The target is an archaeal DUF91 domain-containing protein, possibly a single domain of it: MNREKELLYRFIATKRIRGKWMREVPINRLNGKDPWENCLGFRIDAVCIALDGTLWLIEVKRELTRELLGQILTDSYLVHSKHRKAVIVDEVDQQMEEIFRHFDIEVFEV

The starting binder is a nanobody (VHH) of 113 residues: EVQLVESGGGVVQPGGSLRLSCVASRITISGKPMAWYRQTPGNQRDWLATILGRTFTVYADSVKGRFTVSRDNAKNTVYLQMNSLRPEDTALYYCRDIDNEYWGQGTLVTVSS

Predicted structure:
Amino acid sequence: MNREKELLYRFIATKRIRGKWMREVPINRLNGKDPWENCLGFRIDAVCIALDGTLWLIEVKRELTRELLGQILTDSYLVHSKHRKAVIVDEVDQQMEEIFRHFDIEVFEV
Amino acid sequence: EVQLVESGGGVVQPGGSLRLSCVASRITISGKPMAWYRQTPGNQRDWLATILGRTFTVYADSVKGRFTVSRDNAKNTVYLQMNSLRPEDTALYYCRDIDNEYWGQGTLVTVSS
């Protein structure tokens, strides 16, 4: 099992976000568009429909990076529905965590 | 004024089927998360199913395999096909526009001999 999948399943087991989890979700499916109408082809590592109806967009990496920030912000920009953003990481740098939280991205260390 | 109107409820015998409809007006639901819930007297509303996009669906364990949610974006409508109905499925069924927190008025389903 690759590390990112392991991190995701460990986080799900904590029940800190309860709901239905889906992996590798194409953004076009979230927007209701036919795949050929928007060909960016981006997929989100994980999406959760929480019990309260909140749509969570979630990226999973070992650590907080500028690339991860760019990825989750791009996902968020392209998803039309109201949603929350989060990242699940193995290691947290405090300064990077402050940057992510500035953009209203929840940071979960597992 | 935004309205979600559920229909298709009724009385069925155990093992029967019903198809519920939810028609939206004054908003487009294309591309939006839409969900079905149900409520029995004295209890909180239970989430049953959500549809994302055209065909991407997720279900609560209690209804998986028996209920199917679908949508017709051209008709601005979401459906709930309910098969193999049981007495515990008796409830008031609601559709919901999750993003804008709109609820329909509900349609009653009674499963009884």
């Amino acid at each position: 099992m690759n590390r990112e999948k392991e991190l995701l399943y460990r986080f799900i087991a904590t029940k800190r976000i309860r709901g239905k989890w889906m992996r590798e979700v194409p953004i076009n499916r979230l927007n209701g568009k036919d795949p050929w109408e928007n060909c960016l082809g981006f997929r989100i590592d994980a999406v959760c429909i929480a019990l309260d109806g909140t749509l969570w967009l979630i990226e999973v990496k070992r650590e907080l990076t500028r690339e991860l920030l760019g990825q989750i912000l791009t996902d968020s920009y392209l998803v039309h529905s109201k949603h929350r953003k989060a990242v699940i990481v193995d290691e947290v740098d405090q300064q990077m965590e402050e940057i992510f939280r500035h953009f209203d991205i929840e940071v979960f260390e597992v | 004024e935004v309205q979600l109107v559920e229909s298709g409820g009724g009385v069925v015998q155990p093992g029967g089927s019903l198809r519920l409809s939810c028609v939206a007006s004054r908003i487009t639901i294309s591309g939006k998360p839409m969900a079905w819930y149900r409520q029995t007297p004295g209890n909180q509303r239970d989430w049953l199913a959500t549809i994302l996009g055209r065909t991407f669906t997720v279900y609560a364990d209690s209804v998986k395999g028996r209920f199917t949610v679908s949508r017709d974006n051209a008709k601005n409508t979401v459906y709930l096909q309910m098969n193999s109905l049981r007495p515990e499925d008796t409830a008031l069924y609601y559709c919901r526009d999750i993003d804008n927190e709109y609820w329909g008025q509900g349609t009653l389903v009674t499963v009884s001999s």

The site spans target strand residues Lys20, Met22, Ile49 and Leu55, a helical stretch around Arg29 and Leu30, and loops at Leu51 to Asp52 and His80 to His83. Numbering is sequential along each chain and follows no antibody scheme.

At the start, the binder's CDR2 lays Thr50, Phe56 and Val58 across target Lys20, Met22, Arg29 and Ile49, while its Arg54 pairs with target Asp34. Framework residues Trp47 and Asp61 meet target Lys20, the latter through a salt bridge. Pro33 in CDR1 rests on target Ser81, and Asp99 in CDR3 on target Ser81 and Lys82. Every structure and binding outcome here is computed rather than measured.

Once I98M is introduced, the binder is predicted to be neither tighter nor weaker. In CDR3, Ile98 only grazes target Gly53, whereas the longer methionine settles against it. Binder Trp47 meanwhile loses its contact with target Lys20, which may cancel any gain. The starting design stays.

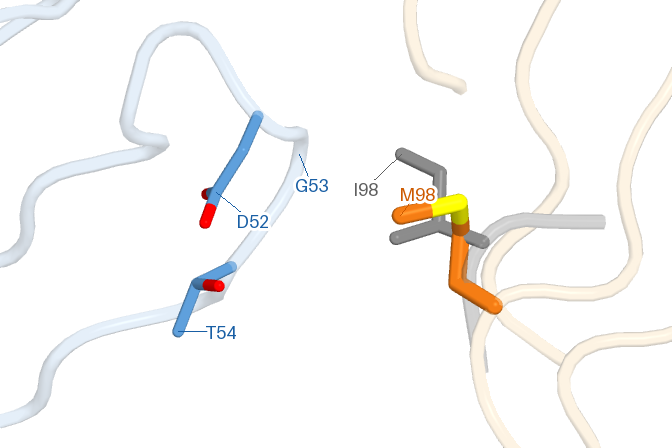
I98M beside target Asp52, Gly53 and Thr54, with the old side chain gray, the new one orange and target residues blue. Dashes in these pictures mark polar contacts in a single prediction; the description keeps to bonds found in a majority of the models.

The variant with T50P and F56V is modelled to engage the target less strongly than the starting design. Before the change, Thr50 lies on target Ile49 and Phe56 on target Met22 and Arg29; afterwards the binder cannot be placed reliably. Proline may disturb the strand and valine offers less surface than a ring, but the two effects cannot be separated. Neither is kept.

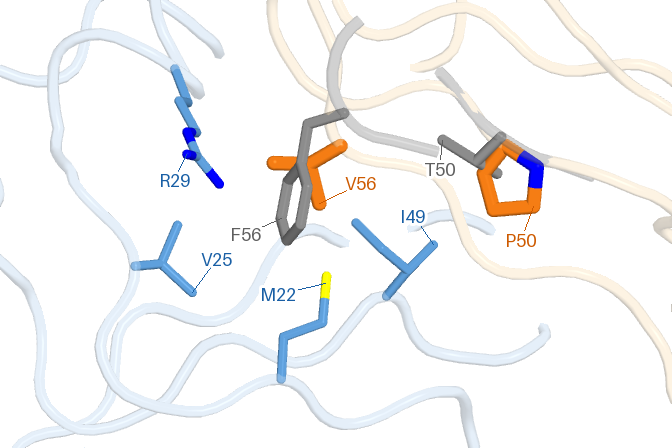
T50P and F56V laid onto the earlier pose, with target Met22, Val25, Arg29 and Ile49.

In the P33T variant, the predicted bond with the target is stronger than in the starting design. Proline can only lean on target Ser81, while threonine hydrogen-bonds to it, a plausible source of the gain. Binder Tyr37 also gains a hydrogen bond to the backbone of target Leu51 and binder Leu52 reaches target Leu55, although Asp99 loses its bond to the backbone of target Lys82. P33T is carried forward.

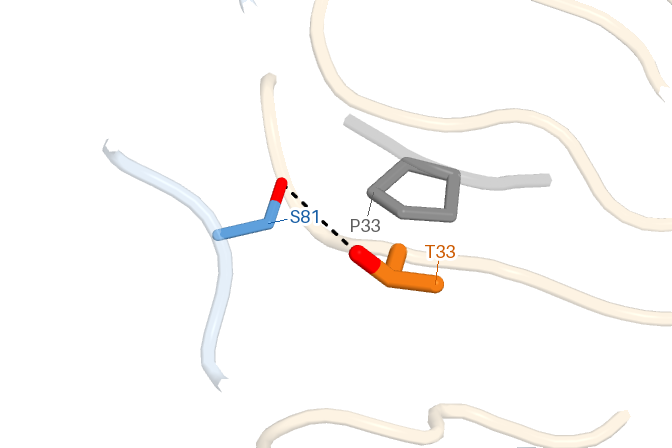
P33T next to target Ser81.

For D99T, the model expects binding to fall. Asp99 now only brushes target Lys82, and threonine does little more at target Ser81 and Lys82, so local contacts explain little. The newly gained contacts of binder Tyr37 and Leu52 disappear, suggesting a shift in how the binder sits. Asp99 stays.

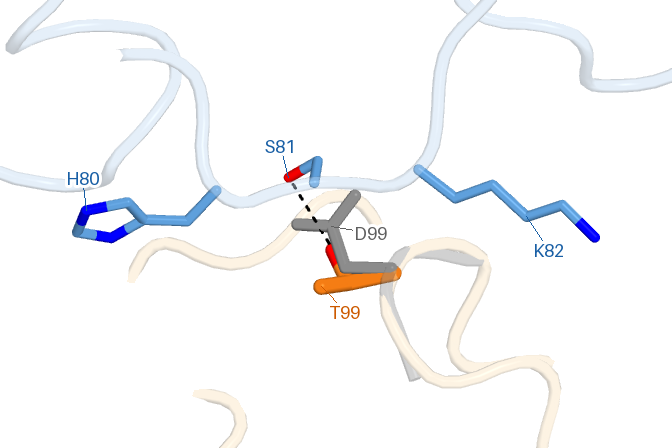
D99T with target His80, Ser81 and Lys82, the old binder laid onto the new pose.

Per the model, G31N probably does not alter affinity for the target. Neither glycine nor asparagine at this CDR1 position makes a lasting contact, so the added amide has no evident partner. It is not adopted.

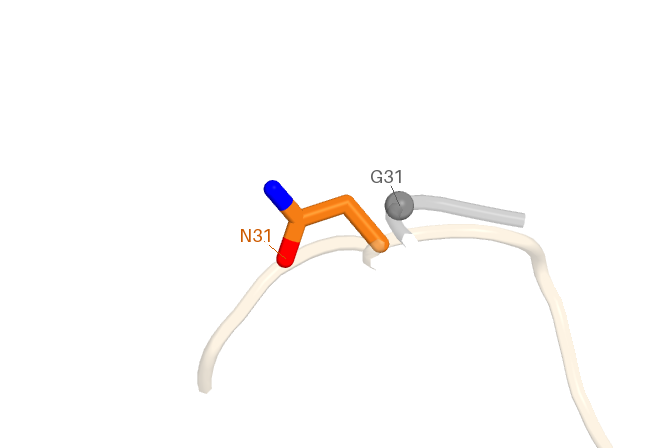
G31N, with no target residue near enough to draw.

Once T55E and I98L are introduced, the binder is predicted to become much weaker. Thr55 in CDR2 skims target Gly32 and Ile98 rests on target Gly53, but the variant has no dependable pose. The new charge, the altered branching or both could be responsible, and both replacements are dropped.

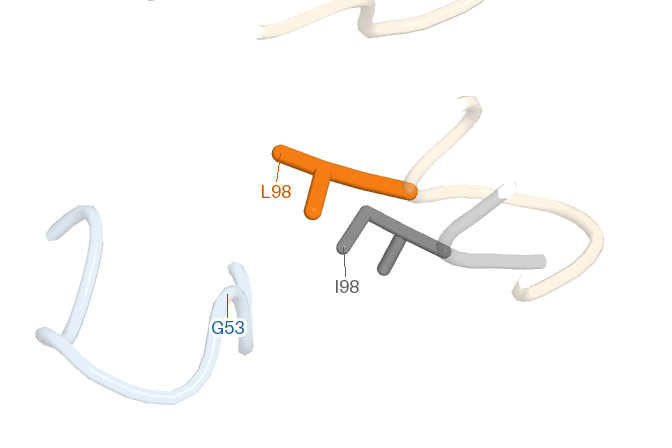
I98L next to target Gly53.

The variant with L52F and I98M is modelled to engage the target far more strongly than the best design so far. In CDR2, Leu52 reaches only target Leu55, whereas Phe52 spans target Leu30, Ile49 and Leu55, a hydrophobic patch well suited to an aromatic ring. Met98 only grazes target Gly53 and Lys82. Elsewhere, binder Tyr37 now bonds to the backbone of target Asp52 in place of Leu51 and Gly53, Trp47 gains target Gly53, Asp99 bonds to target Ser81, and Phe56 leaves target Leu30. Since I98M alone was neutral earlier, Phe52 is the likelier cause, though it is not tested alone. Both are carried forward.

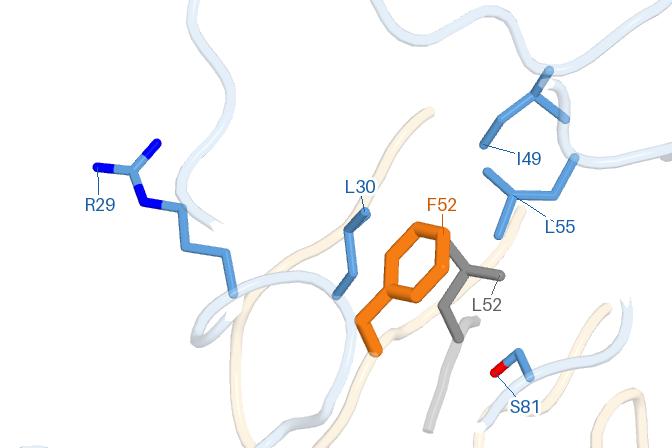
L52F among target Arg29, Leu30, Ile49, Leu55 and Ser81.

In the F52W variant, the computed bond with the target is far weaker than in the best design so far. Tryptophan keeps target Leu30 and Ile49 and adds a hydrogen bond to the Leu30 backbone, but loses Leu55. The larger ring apparently fits the patch less well, and the extra bond does not compensate. Phe52 stays.

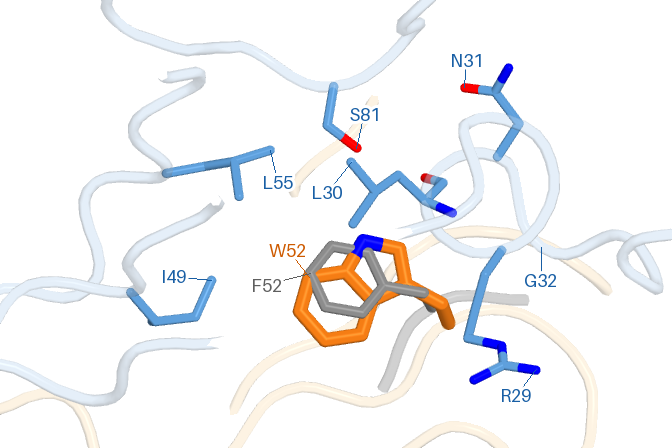
F52W with target Leu30, Ile49, Leu55 and their neighbours.

For F52W with Y59N, the model expects binding to fall sharply. Trp52 again covers target Leu30 and Ile49 without Leu55. Position 59 in CDR2 hardly meets target Lys20 with either side chain, and F52W alone already gives a loss of this size. Neither is kept.

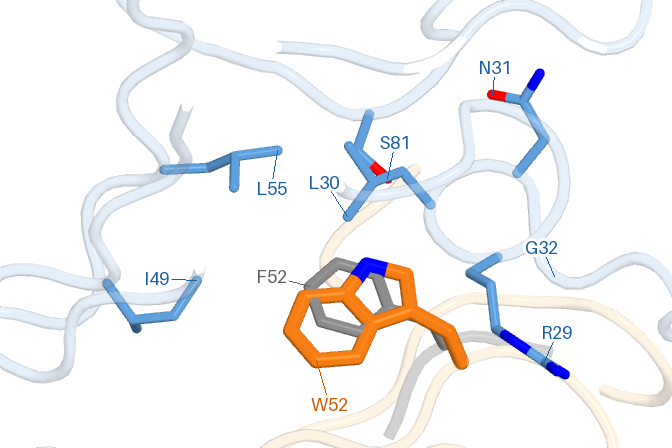
F52W with target Arg29 to Gly32, Ile49, Leu55 and Ser81.

Per the model, the reversion T33P probably leaves affinity unchanged. The hydrogen bond to target Ser81 gives way to simple packing, binder Asp99 moves its bond from target Ser81 to the Lys82 backbone, and binder Glu101 leaves target Lys82. Threonine's earlier advantage thus seems to depend on the surrounding interface. Thr33 is retained.

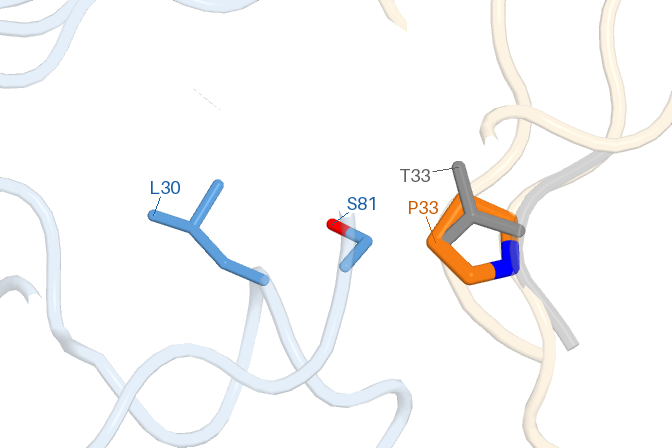
T33P beside target Leu30 and Ser81.

Once F52Y and E101W are introduced, the binder is predicted to become weaker. Tyr52 holds target Leu30 and Ile49 but misses Leu55, while Trp101 in CDR3 lies on target Lys82 as glutamate does. Met98 gains a backbone bond to that lysine, but Thr33 and Asp99 lose their bonds to target Ser81. A hydroxyl may suit the hydrophobic patch poorly, though neither replacement is isolated. Both are dropped.

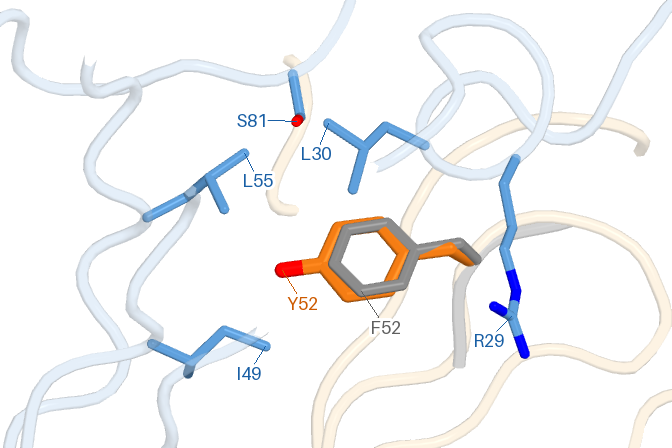
F52Y among target Arg29, Leu30, Ile49, Leu55 and Ser81.

The variant with G53N and Y59W is modelled to engage the target about as strongly as the best design so far. Binder Gly53 only skims target Gly32, whereas asparagine hydrogen-bonds to the backbone of target Asn28. Trp59, like tyrosine, scarcely reaches target Lys20. Asp99 loses its bond to target Ser81, perhaps offsetting the new one, and the pair is not adopted.

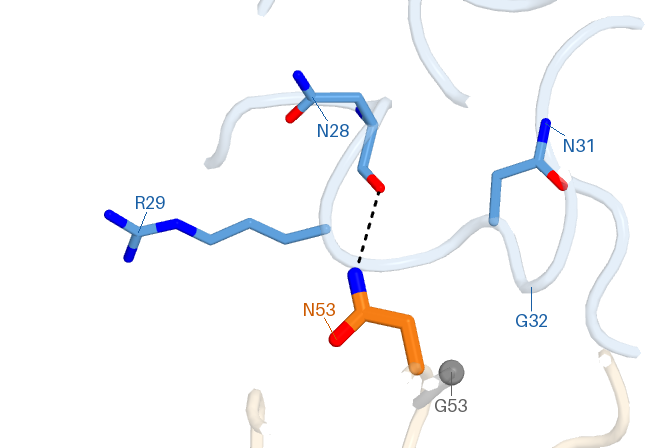
G53N near target Asn28, Arg29, Asn31 and Gly32.

In the variant with G53Y and F56S, the predicted bond with the target is far weaker than in the best design so far. No trustworthy pose emerges. Serine removes the ring that lies on target Arg29, and tyrosine may crowd the space near target Gly32; either could account for the loss. Neither is kept.

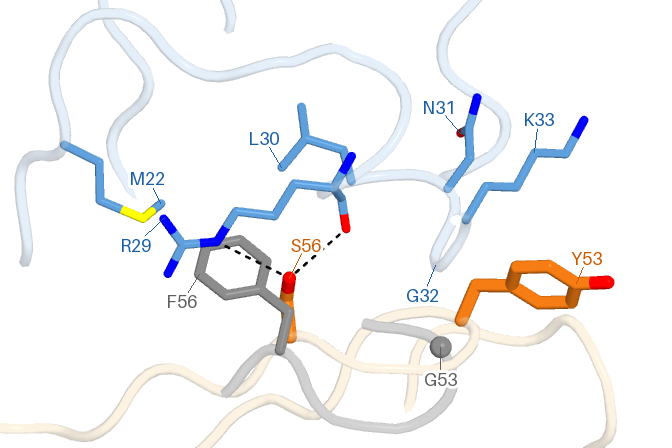
G53Y and F56S with target Met22 and Arg29 to Lys33.

For E101Y, the model expects binding to rise. Both side chains rest on target Lys82, but a flat ring may cover the lysine's long aliphatic stem better. Met98 gains a backbone-to-backbone hydrogen bond with that lysine, Asp99 switches its bond from target Ser81 to His80, and Thr33 trades its bond to Ser81 for packing. E101Y is carried forward.

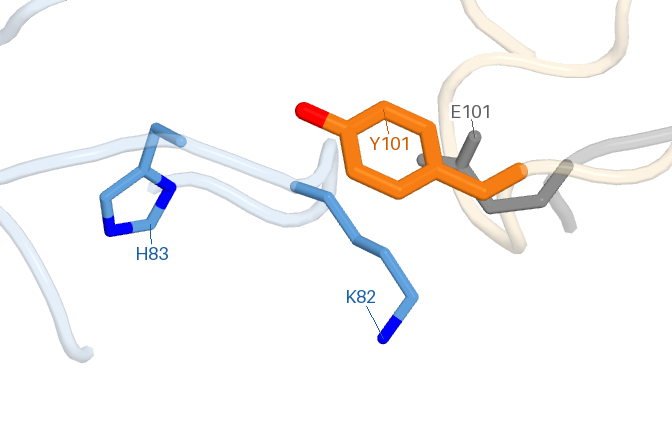
E101Y beside target Lys82 and His83.

Per the model, F52W on this updated design probably lowers affinity. Tryptophan once more keeps target Leu30 and Ile49 at the expense of Leu55, and binder Asp99 no longer lies against target His80. Phe52 stays.

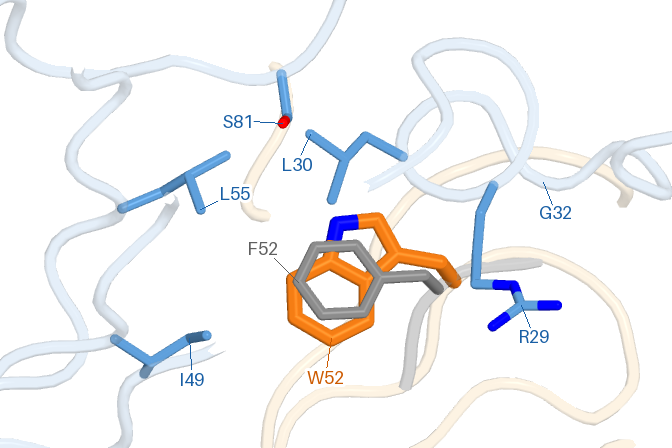
F52W with target Arg29, Leu30, Gly32, Ile49, Leu55 and Ser81.

Once D99N is introduced, predicted binding is neither tighter nor weaker. Asparagine stays against target Ser81 but gives up both the hydrogen bond and the packing with His80. That contact and the negative charge therefore seem dispensable. Asp99 is retained.

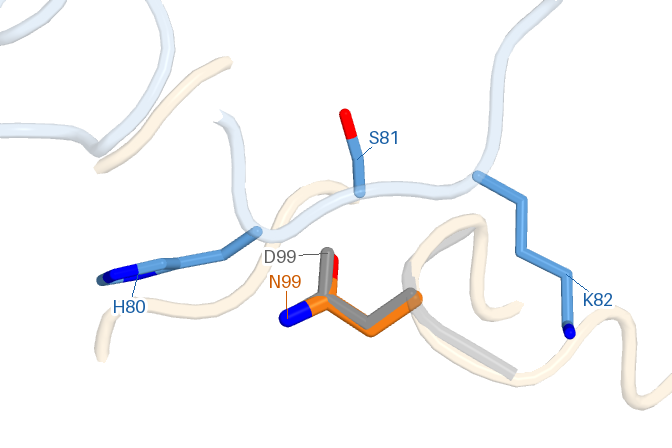
D99N beside target His80, Ser81 and Lys82.

The variant with F52W and Y101D is modelled to engage the target far less strongly than the best design so far. Trp52 adds target Arg29 and a bond to the Leu30 backbone but again lacks Leu55, and binder Tyr37 and Trp47 lose contacts with target Asp52. Asp101 forms a salt bridge with target Lys82, and Thr33 and Asp99 bond to target Ser81, yet these polar gains do not appear to make up for the losses. Both replacements are dropped.

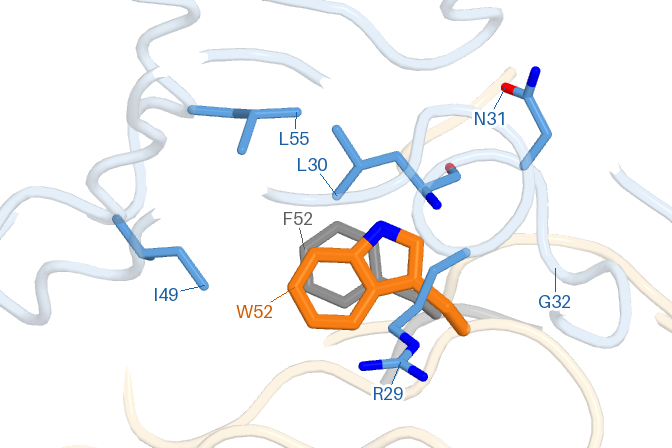
F52W with target Arg29 to Gly32, Ile49 and Leu55.

In the M98H variant, the computed bond with the target is about as strong as in the best design so far. Histidine, like methionine, bonds to the backbone of target Lys82, and it also lies against Ser81 and Lys82. Binder Thr33, Trp47 and Asp99 gain hydrogen bonds, while Phe56 loses target Met22 and Asp99 its bond to target His80. The exchanges seem to balance, and Met98 stays.

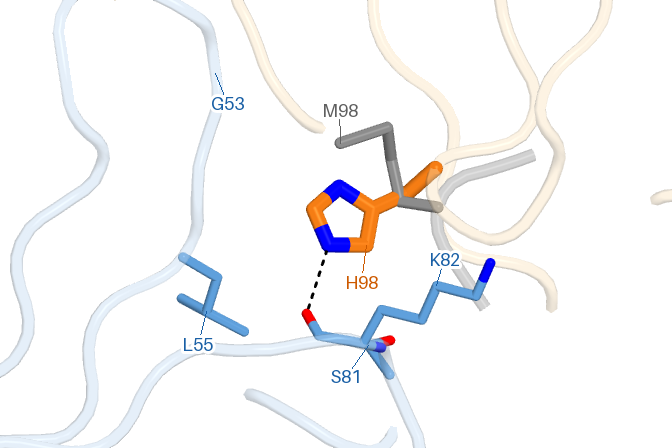
M98H among target Gly53, Leu55, Ser81 and Lys82.

The best design overall carries P33T, L52F, I98M and E101Y, and is predicted to bind far better than the start, with a confidently modelled interface: EVQLVESGGGVVQPGGSLRLSCVASRITISGKTMAWYRQTPGNQRDWLATIFGRTFTVYADSVKGRFTVSRDNAKNTVYLQMNSLRPEDTALYYCRDMDNYYWGQGTLVTVSS

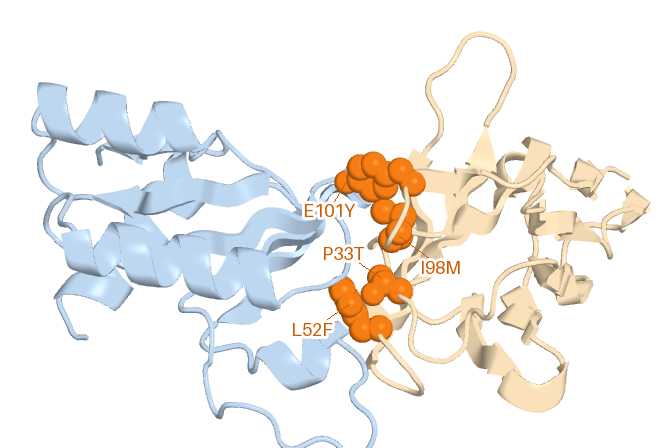
The final complex, with the target pale blue, the binder pale orange and the side chains that differ from the start as orange spheres.

The predictions favor, above all, phenylalanine at binder position 52, the only residue tried there that covers target Leu30, Ile49 and Leu55 together. Around it, hydrophobic Trp47, Phe56 and Val58 of the binder cover target Lys20, Met22, Arg29 and Ile49, while Tyr37 bonds to the backbone of target Asp52 and Asp61 pairs with target Lys20. Along the target's His80 to Lys82 loop, they favor tyrosine at binder position 101 and tolerate more variety elsewhere: threonine or, in the later interface, proline at 33, methionine or histidine at 98, and aspartate or asparagine at 99.

They disfavor tryptophan at 52 and threonine at 99. Tyrosine at 52, a smaller residue at 56 and the T55E and I98L pair also look risky, though that evidence comes only from combined replacements. An added hydrogen bond or salt bridge never offsets lost coverage of target Leu55 in these predictions.